Editing a minibinder against the toxin RelE

A tryptophan on a beta strand, with a lysine and an arginine as its neighbours, is the landmark of this site on the addiction module toxin RelE from Sphingomonas. Nearby lie a phenylalanine on a helix and a loop carrying another phenylalanine, small residues and a proline. All the structures and binding effects described here come from a prediction model, with no laboratory test behind them.

Target sequence: MRPVTWAPRAKADLARIDVFYAERDPDFADEIGRAAIAASRFLGEFPAAGPIVDRDARKWRIAETDFLLLYRITFTGVEILRVRHGREDWQRAEP

Starting binder, a helical protein of 70 residues: SMKEIFKKPLLAVIDQHPEPDKQLIDALIEIVKAYEDKVKLKVSAKEMIEKIKKIKTPEDLAKYVKEVLA

Folding the sequences together gives this model.
């Protein structure tokens, strides 16, 4: 399994999603956290699994959700760049 | 089951790609090769790979994966 790293902004994205859902739907908050980690581990095993969406950036939809991991293949493994809602314009999203 | 562990990643990759292009086909082949020794299939991995390359729609790819790993 290749190493998976999470960029600081991706960690912040996931934390923001968790905070949003913790009061509204705590079962979903737990599920999205587990599913995001599981998806990242799968991408570490199969880095080319997600379609290319910009040069070397790829997307992977987290199963059973409308959230995407944006990631790239690195020299050593995989880097998760962002966690975004699927209807957002990921190519033009603000920092 | 080992068949479900094998089937799930294949279906997940198919679901992520809008068309059965080279990226999708190569990703599926990589997964088949990683699991070929862990699951006893009714068809060979070579036969499965050759069929995957010929299928024209994501819907038919998913159907084939479900049938082979039923």
């Amino acid at each position: 399994m290749r190493p998976v790293t999470w960029a600081p902004r991706a960690k912040a994205d996931l934390a923001r999603i968790d905070v949003f859902y913790a009061e509204r739907d705590p079962d979903f908050a737990d599920e999205i956290g587990r599913a995001a980690i599981a998806a990242s581990r799968f991408l570490g095993e199969f880095p080319a699994a997600g379609p290319i969406v910009d040069r070397d950036a790829r997307k992977w939809r987290i199963a059973e959700t409308d959230f995407l991991l944006l990631y790239r293949i690195t020299f050593t493994g995989v880097e998760i760049l962002r966690v975004r809602h699927g209807r957002e314009d990921w190519q033009r999203a603000e920092p | 089951s080992m068949k479900e562990i094998f089937k799930k990643p294949l279906l997940a990759v198919i679901d992520q790609h809008p068309e059965p292009d080279k990226q999708l086909i190569d990703a599926l082949i990589e997964i088949v090769k990683a699991y070929e020794d862990k699951v006893k299939l009714k068809v060979s991995a070579k036969e499965m790979i050759e069929k995957i390359k010929k299928i024209k729609t994501p819907e038919d790819l998913a159907k084939y994966v479900k049938e082979v790993l039923a």

The binder's first helix faces the target's Phe42, Trp60 and Arg61. The binder's following loop and second helix lie along the target loop from Phe46 to Ile52. Each candidate is made by editing the running best, initially the starting binder, and is compared with it. Edited residues always belong to the binder.

1. Would Ala27 to Asp be likely to compromise the binder's hold on the target? Prediction: yes, severely. Ala27, in the second helix, only grazes the target's Ala48 and Ala49, and with Asp the model finds no convincing way to dock the binder. A plausible reading is that this spot has little room for a larger side chain, particularly a charged one with no partner. The edit is dropped.

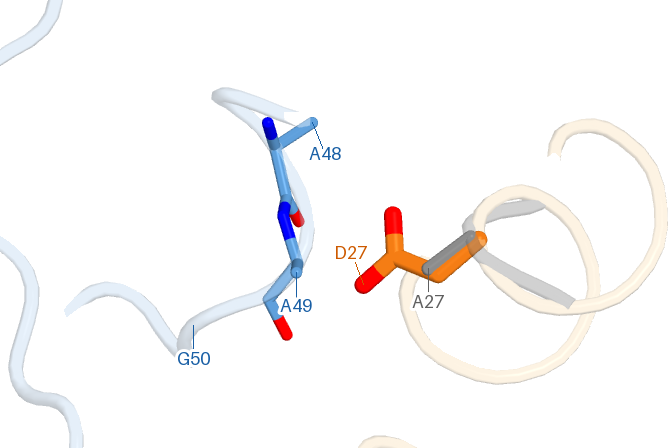
Ala27 to Asp, laid onto the earlier pose near target Ala48, Ala49 and Gly50, with the old side chain gray, the new one orange and target residues blue. Dashes in these pictures mark polar contacts in a single prediction; a bond that most other predictions lack is treated as absent in the text.

2. What do Gln16 to Asn, Glu30 to Asp and Lys51 to Glu together do to affinity? Prediction: they raise it. In the first helix, Asn16 keeps the contact with target Trp60 and the hydrogen bond to the backbone of target Arg61, though it no longer rests against Arg61 as Gln did. In the second helix, Asp30 merely brushes target Phe46, which Glu leaned on. Binder position 51, in the third helix, has no lasting contact either way. Less contact does not explain a gain, and no edit can be singled out. All three pass into the new running best.

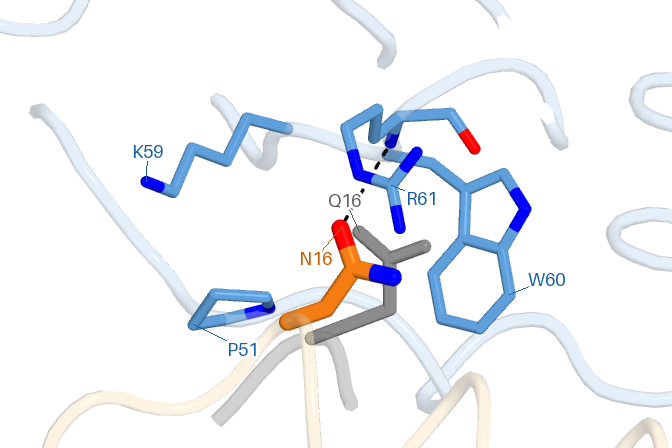
Gln16 to Asn, with target Pro51, Lys59, Trp60 and Arg61.

3. Do Pro9 to Ile, Asn16 to Val and Gln23 to Val give the target a stronger partner than the running best? Prediction: no, a far weaker one. Pro9, in the first helix, normally sits against target Phe42, while Asn16 and the second helix's Gln23 hydrogen bond to the target backbone at Arg61 and Ile52. The candidate has no reliable placement. Valine's side chain cannot form hydrogen bonds, which may matter, but the blame cannot be divided. None of the edits is kept.

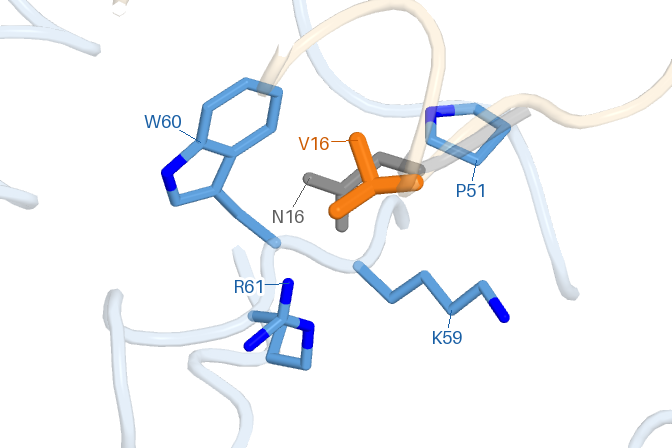
Asn16 to Val, laid onto the earlier pose beside target Pro51, Lys59, Trp60 and Arg61.

4. How do Asn16 to Ile, Ala27 to Arg and Ile31 to Leu affect the bound state? Prediction: it is greatly destabilised. The model cannot settle on a complex. Ile16 lacks the amide that suits the target's Arg61 backbone, Arg27 puts a long charged chain beside target Ala48 and Ala49, and Leu31 reshapes a second-helix residue that meets target Phe42 and Phe46. Any of these could be responsible, and all are discarded.

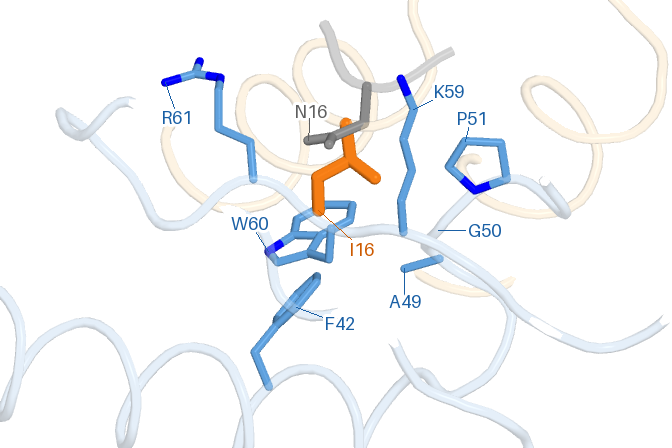
Asn16 to Ile, laid onto the earlier pose among target residues including Pro51, Trp60 and Arg61.

5. Is Phe6 to Met likely to loosen the binder's hold? Prediction: no, the hold would probably tighten. Neither side chain at this first-helix position touches the target consistently, so the contacts offer no explanation. Flexible methionine might sit more comfortably within the binder itself, but that is a guess. Met6 joins the running best.

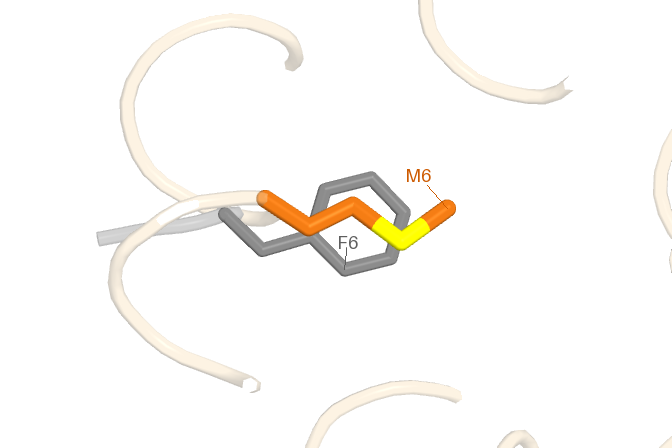
Phe6 to Met, with no target residue near enough to draw.

6. What does His17 to Leu do to affinity? Prediction: it reduces it sharply. His17, in the loop after the first helix, hydrogen bonds to the backbone of target Ala49 and lies against target Pro51. With Leu, no trustworthy complex emerges. Leucine offers similar bulk but neither a polar group nor a flat ring, so bulk alone seems insufficient. His17 stays.

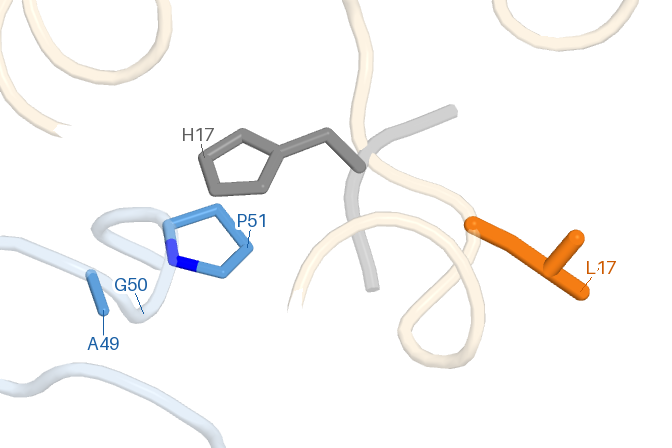
His17 to Leu, with target Ala49, Gly50 and Pro51.

7. Does Asp30 to Glu make a stronger partner for the target? Prediction: no, a roughly equivalent one. The extra methylene restores the starting design's contact with target Phe46, where Asp only skims the ring. That contact appears to be worth little, which also suggests that the second candidate owes its gain mainly to its other edits. The running best keeps Asp30.

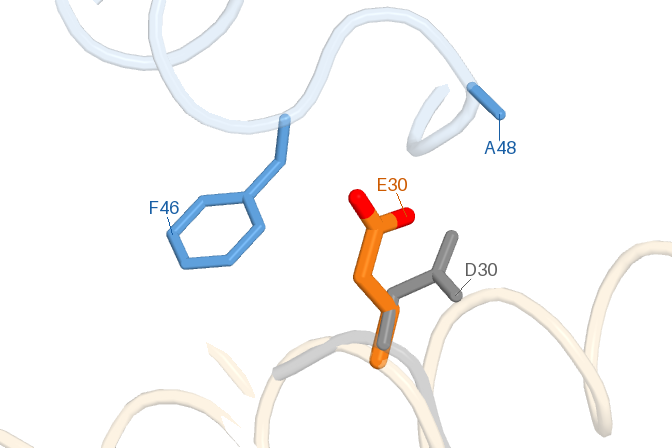
Asp30 to Glu, with target Phe46 and Ala48.

8. What is the impact of Val13 to Phe on the bound state? Prediction: it is heavily destabilised. Val13 projects from the first helix onto target Trp60, and the Phe version cannot be placed with any confidence. Pairing two aromatic rings may sound attractive, but the space probably fits only a compact nonpolar group. Val13 is retained.

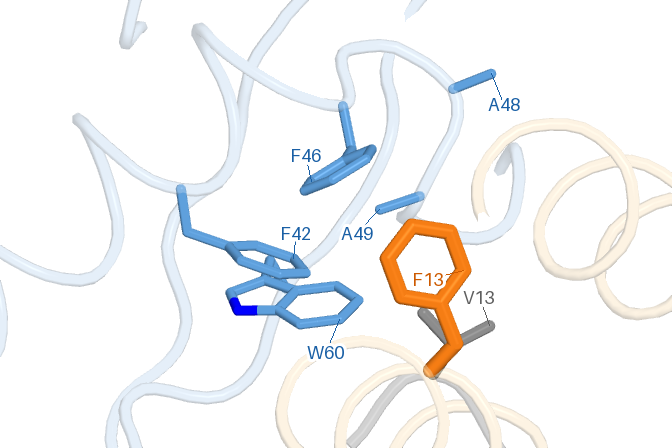
Val13 to Phe, with target Phe42, Phe46, Ala48, Ala49 and Trp60.

9. Would His17 to Asn, Ile31 to Met and Tyr35 to Phe be likely to weaken the hold? Prediction: yes, by a wide margin. Asn17 reproduces the hydrogen bond to target Ala49 and the contact with target Pro51. Met31 reaches target Phe42 as well as Phe46, the only steady partner of Ile31 in the current running best. Phe35, in the second helix, still meets target Phe46. Meanwhile the binder's Gln23 stops resting on target Ile52, moves against target Pro51 and gains a hydrogen bond to the target's Gly50 backbone. With so much preserved, the contacts do not account for the loss. The edits are set aside.

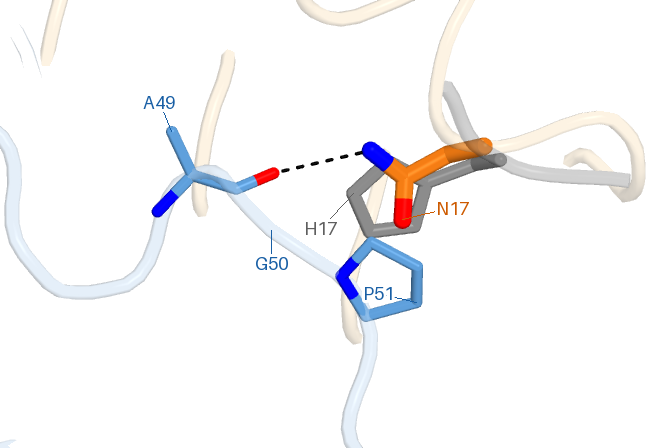
His17 to Asn, with target Ala49, Gly50 and Pro51.

10. What happens to affinity with Val13 to Thr, Gln23 to Leu and Tyr35 to Met? Prediction: it falls steeply. Thr13 touches target Ala49 in place of Trp60. Leu23 stays against target Ile52 but cannot hydrogen bond to its backbone, and Met35 loses the tyrosine's contact with target Phe46. Each edit gives something up, so the decline may well be shared. None is carried forward.

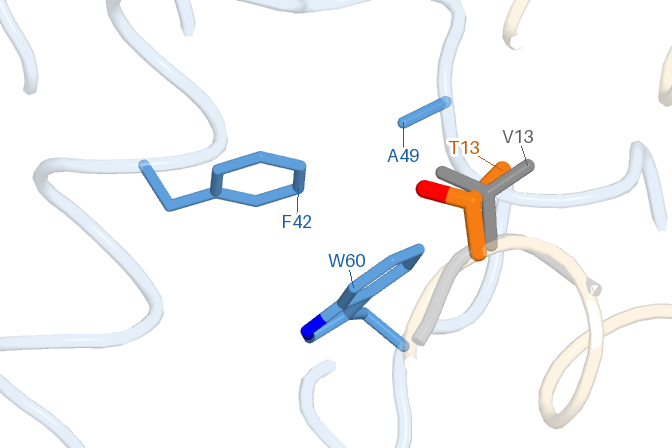
Val13 to Thr, with target Phe42, Ala49 and Trp60.

11. Does His17 to Val offer the target a stronger partner? Prediction: no, a much weaker one. The binding arrangement becomes uncertain, as it does with Leu. Valine is short and branched, with nothing to offer the backbone of target Ala49 and no ring to lay against target Pro51. A second nonpolar replacement with this result suggests that histidine's polar group matters. The edit is not taken up.

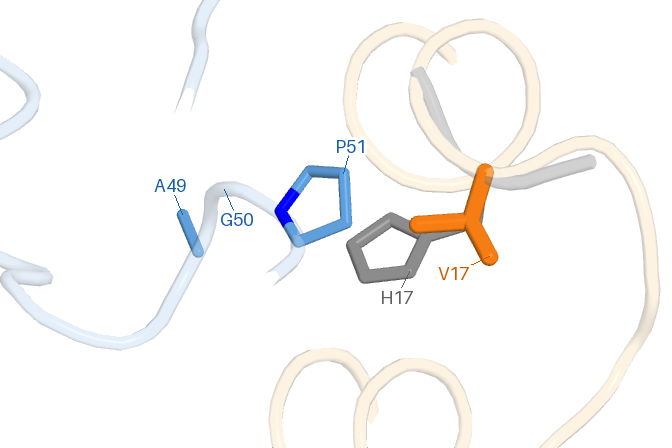
His17 to Val, laid onto the earlier pose by target Ala49, Gly50 and Pro51.

12. How does the bound state respond to Ile31 to Asn? Prediction: it is strongly destabilised. Asn31 still touches target Phe46, so the partner is the same but the chemistry differs. An amide pressed against a phenyl ring probably gives up favourable interactions with water and supplies less nonpolar surface than isoleucine. Ile31 remains.

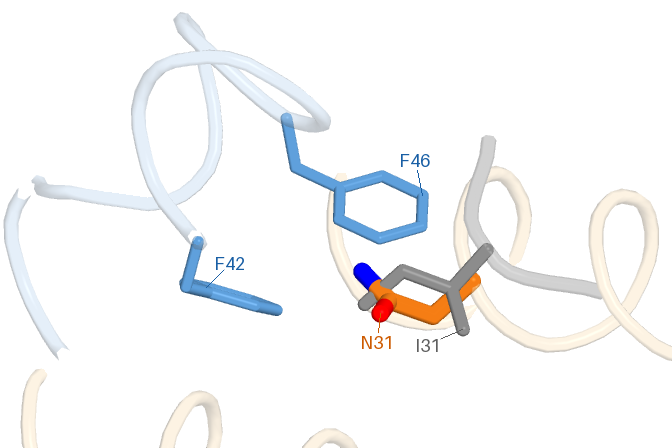
Ile31 to Asn, with target Phe42 and Phe46.

13. Is Ile31 to Tyr likely to compromise the hold? Prediction: yes, substantially. Tyr31 keeps the contact with target Phe46 and extends to target Phe42, as Met does, yet the wider reach brings no benefit. Taken with the Asn result, this suggests that the position needs isoleucine's size and shape as well as its nonpolar character. The running best is unchanged.

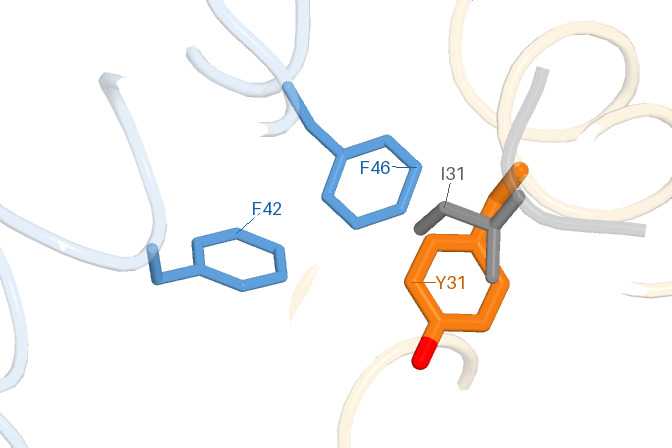
Ile31 to Tyr, with target Phe42 and Phe46.

14. What does Asp15 to Phe do to affinity? Prediction: it lowers it greatly. Asp15, in the first helix, forms a salt bridge with target Arg61. Phe15 finds no stable contact, and the binder docks in a different way. The charge pair probably helps fix the binder's orientation, a job that an uncharged ring does not take over. Asp15 is kept.

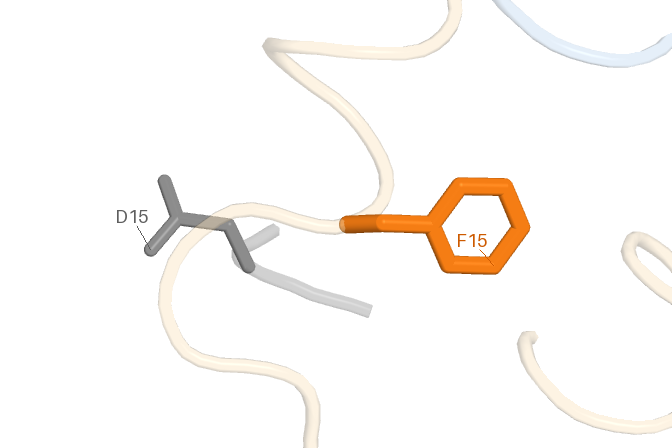
Asp15 to Phe, with the old binder laid onto the new pose and no target residue close enough to draw.

15. Does Asn16 to Leu give the target a stronger partner than the running best? Prediction: no, a far weaker one. Asn16 both touches target Trp60 and hydrogen bonds to the target's Arg61 backbone, whereas the Leu version yields no dependable complex. This time position 16 is edited alone. Leucine is close to asparagine in shape, so the missing amide is the likely cause, consistent with the earlier candidates containing Val or Ile here. Asn16 stays.

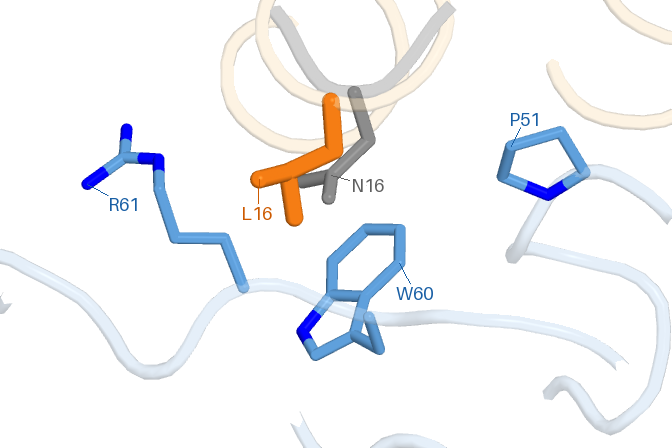
Asn16 to Leu, laid onto the earlier pose next to target Pro51, Trp60 and Arg61.

16. What effect does Pro58 to Asn have on the bound state? Prediction: it is stabilised. This binder position lies in the fourth helix and has no sustained contact with the target before or after the edit. The interface therefore gives no reason for the gain, which may act indirectly through the binder's own fold. Asn58 enters the running best.

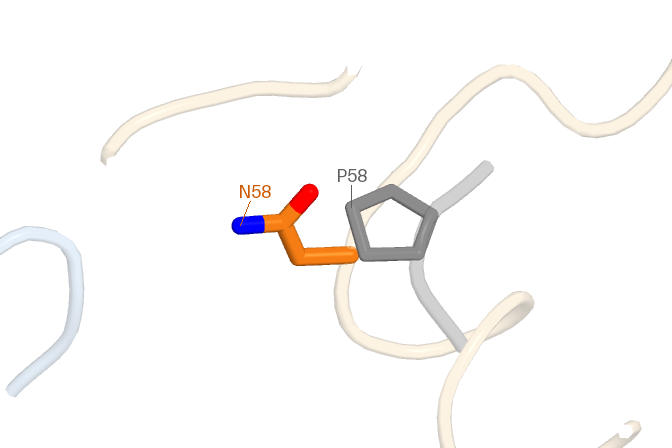
Pro58 to Asn, with no target residue within drawing range.

17. Would Asn16 to Gln, Gln23 to Glu and Asp30 to Glu be likely to loosen the hold? Prediction: yes, a great deal. Gln16 and Glu30 regain their original contacts with target Arg61 and Phe46. Glu23 keeps its interactions with target Ile52, touches target Pro51 and adds a salt bridge to target Arg58, while the binder's Val13 picks up target Phe42. These richer contacts do not explain the outcome. Glu30 makes little difference alone, so suspicion falls on the other edits, perhaps on the cost of partly burying a charge at position 23. All three are dropped.

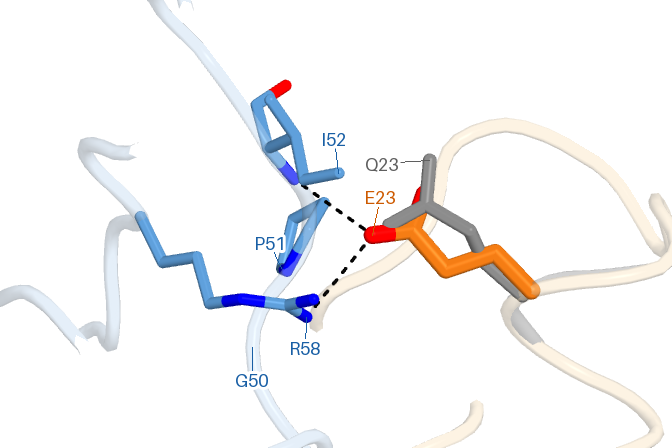
Gln23 to Glu, with target Gly50, Pro51, Ile52 and Arg58.

18. What becomes of affinity with His17 to Met? Prediction: it drops sharply. Once more the model cannot place the binder reliably. Methionine is flexible enough to adapt to target Pro51, but like Leu and Val it cannot replace histidine's hydrogen bond to the backbone of target Ala49, the likeliest common cause. His17 is retained.

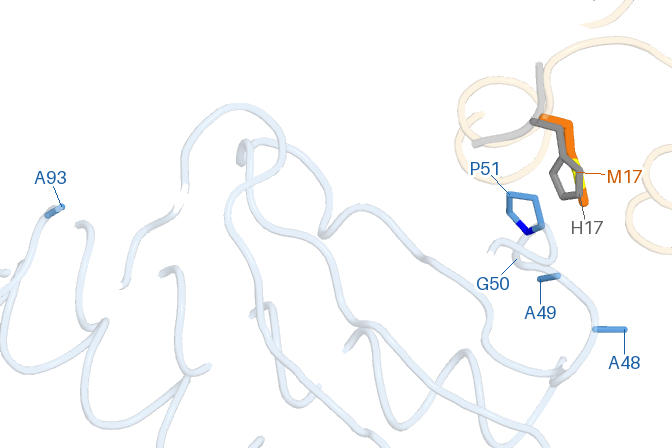
His17 to Met, with target Ala48, Ala49, Gly50, Pro51 and Ala93.

The best design overall is the sixteenth candidate, which carries Phe6 to Met, Gln16 to Asn, Glu30 to Asp, Lys51 to Glu and Pro58 to Asn. It is predicted to bind far better than the starting design, and its interface is modelled with confidence.

Final sequence: SMKEIMKKPLLAVIDNHPEPDKQLIDALIDIVKAYEDKVKLKVSAKEMIEEIKKIKTNEDLAKYVKEVLA

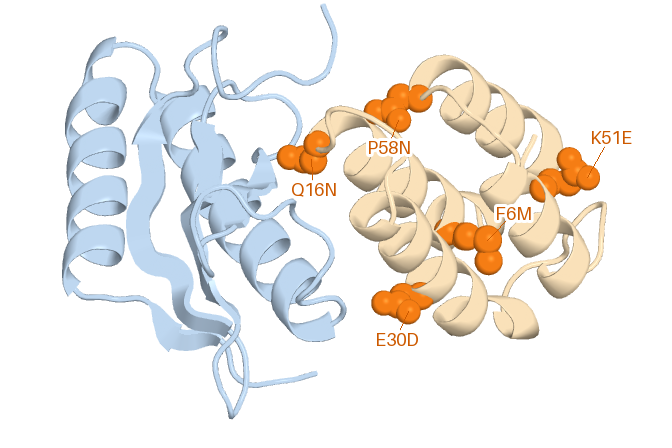
The final complex, with the target pale blue, the binder pale orange and side chains that differ from the start as orange spheres.

So what does this target want? Against its aromatic residues, the predictions favor closely fitted side chains: binder Pro9 on target Phe42, binder Ala12 and Val13 on target Trp60, and binder Ile31, Ala34 and Tyr35 on target Phe46. The evidence is most direct for a compact nonpolar residue at 13 and isoleucine at 31. Binder position 27 seems best left small and uncharged, while 30 accepts Asp or Glu.

The predictions also favor polar anchors: binder Asp15 paired with target Arg61, and binder Asn16, His17 and Gln23 hydrogen bonded to the target backbone at Arg61, Ala49 and Ile52, respectively, although Gln23 is never edited alone. They argue against making these anchors nonpolar, putting rings at 13 or 31, or assuming that added contacts mean tighter binding. With that interface preserved, positions away from it, such as binder 6 and 58, are where single edits bring predicted gains.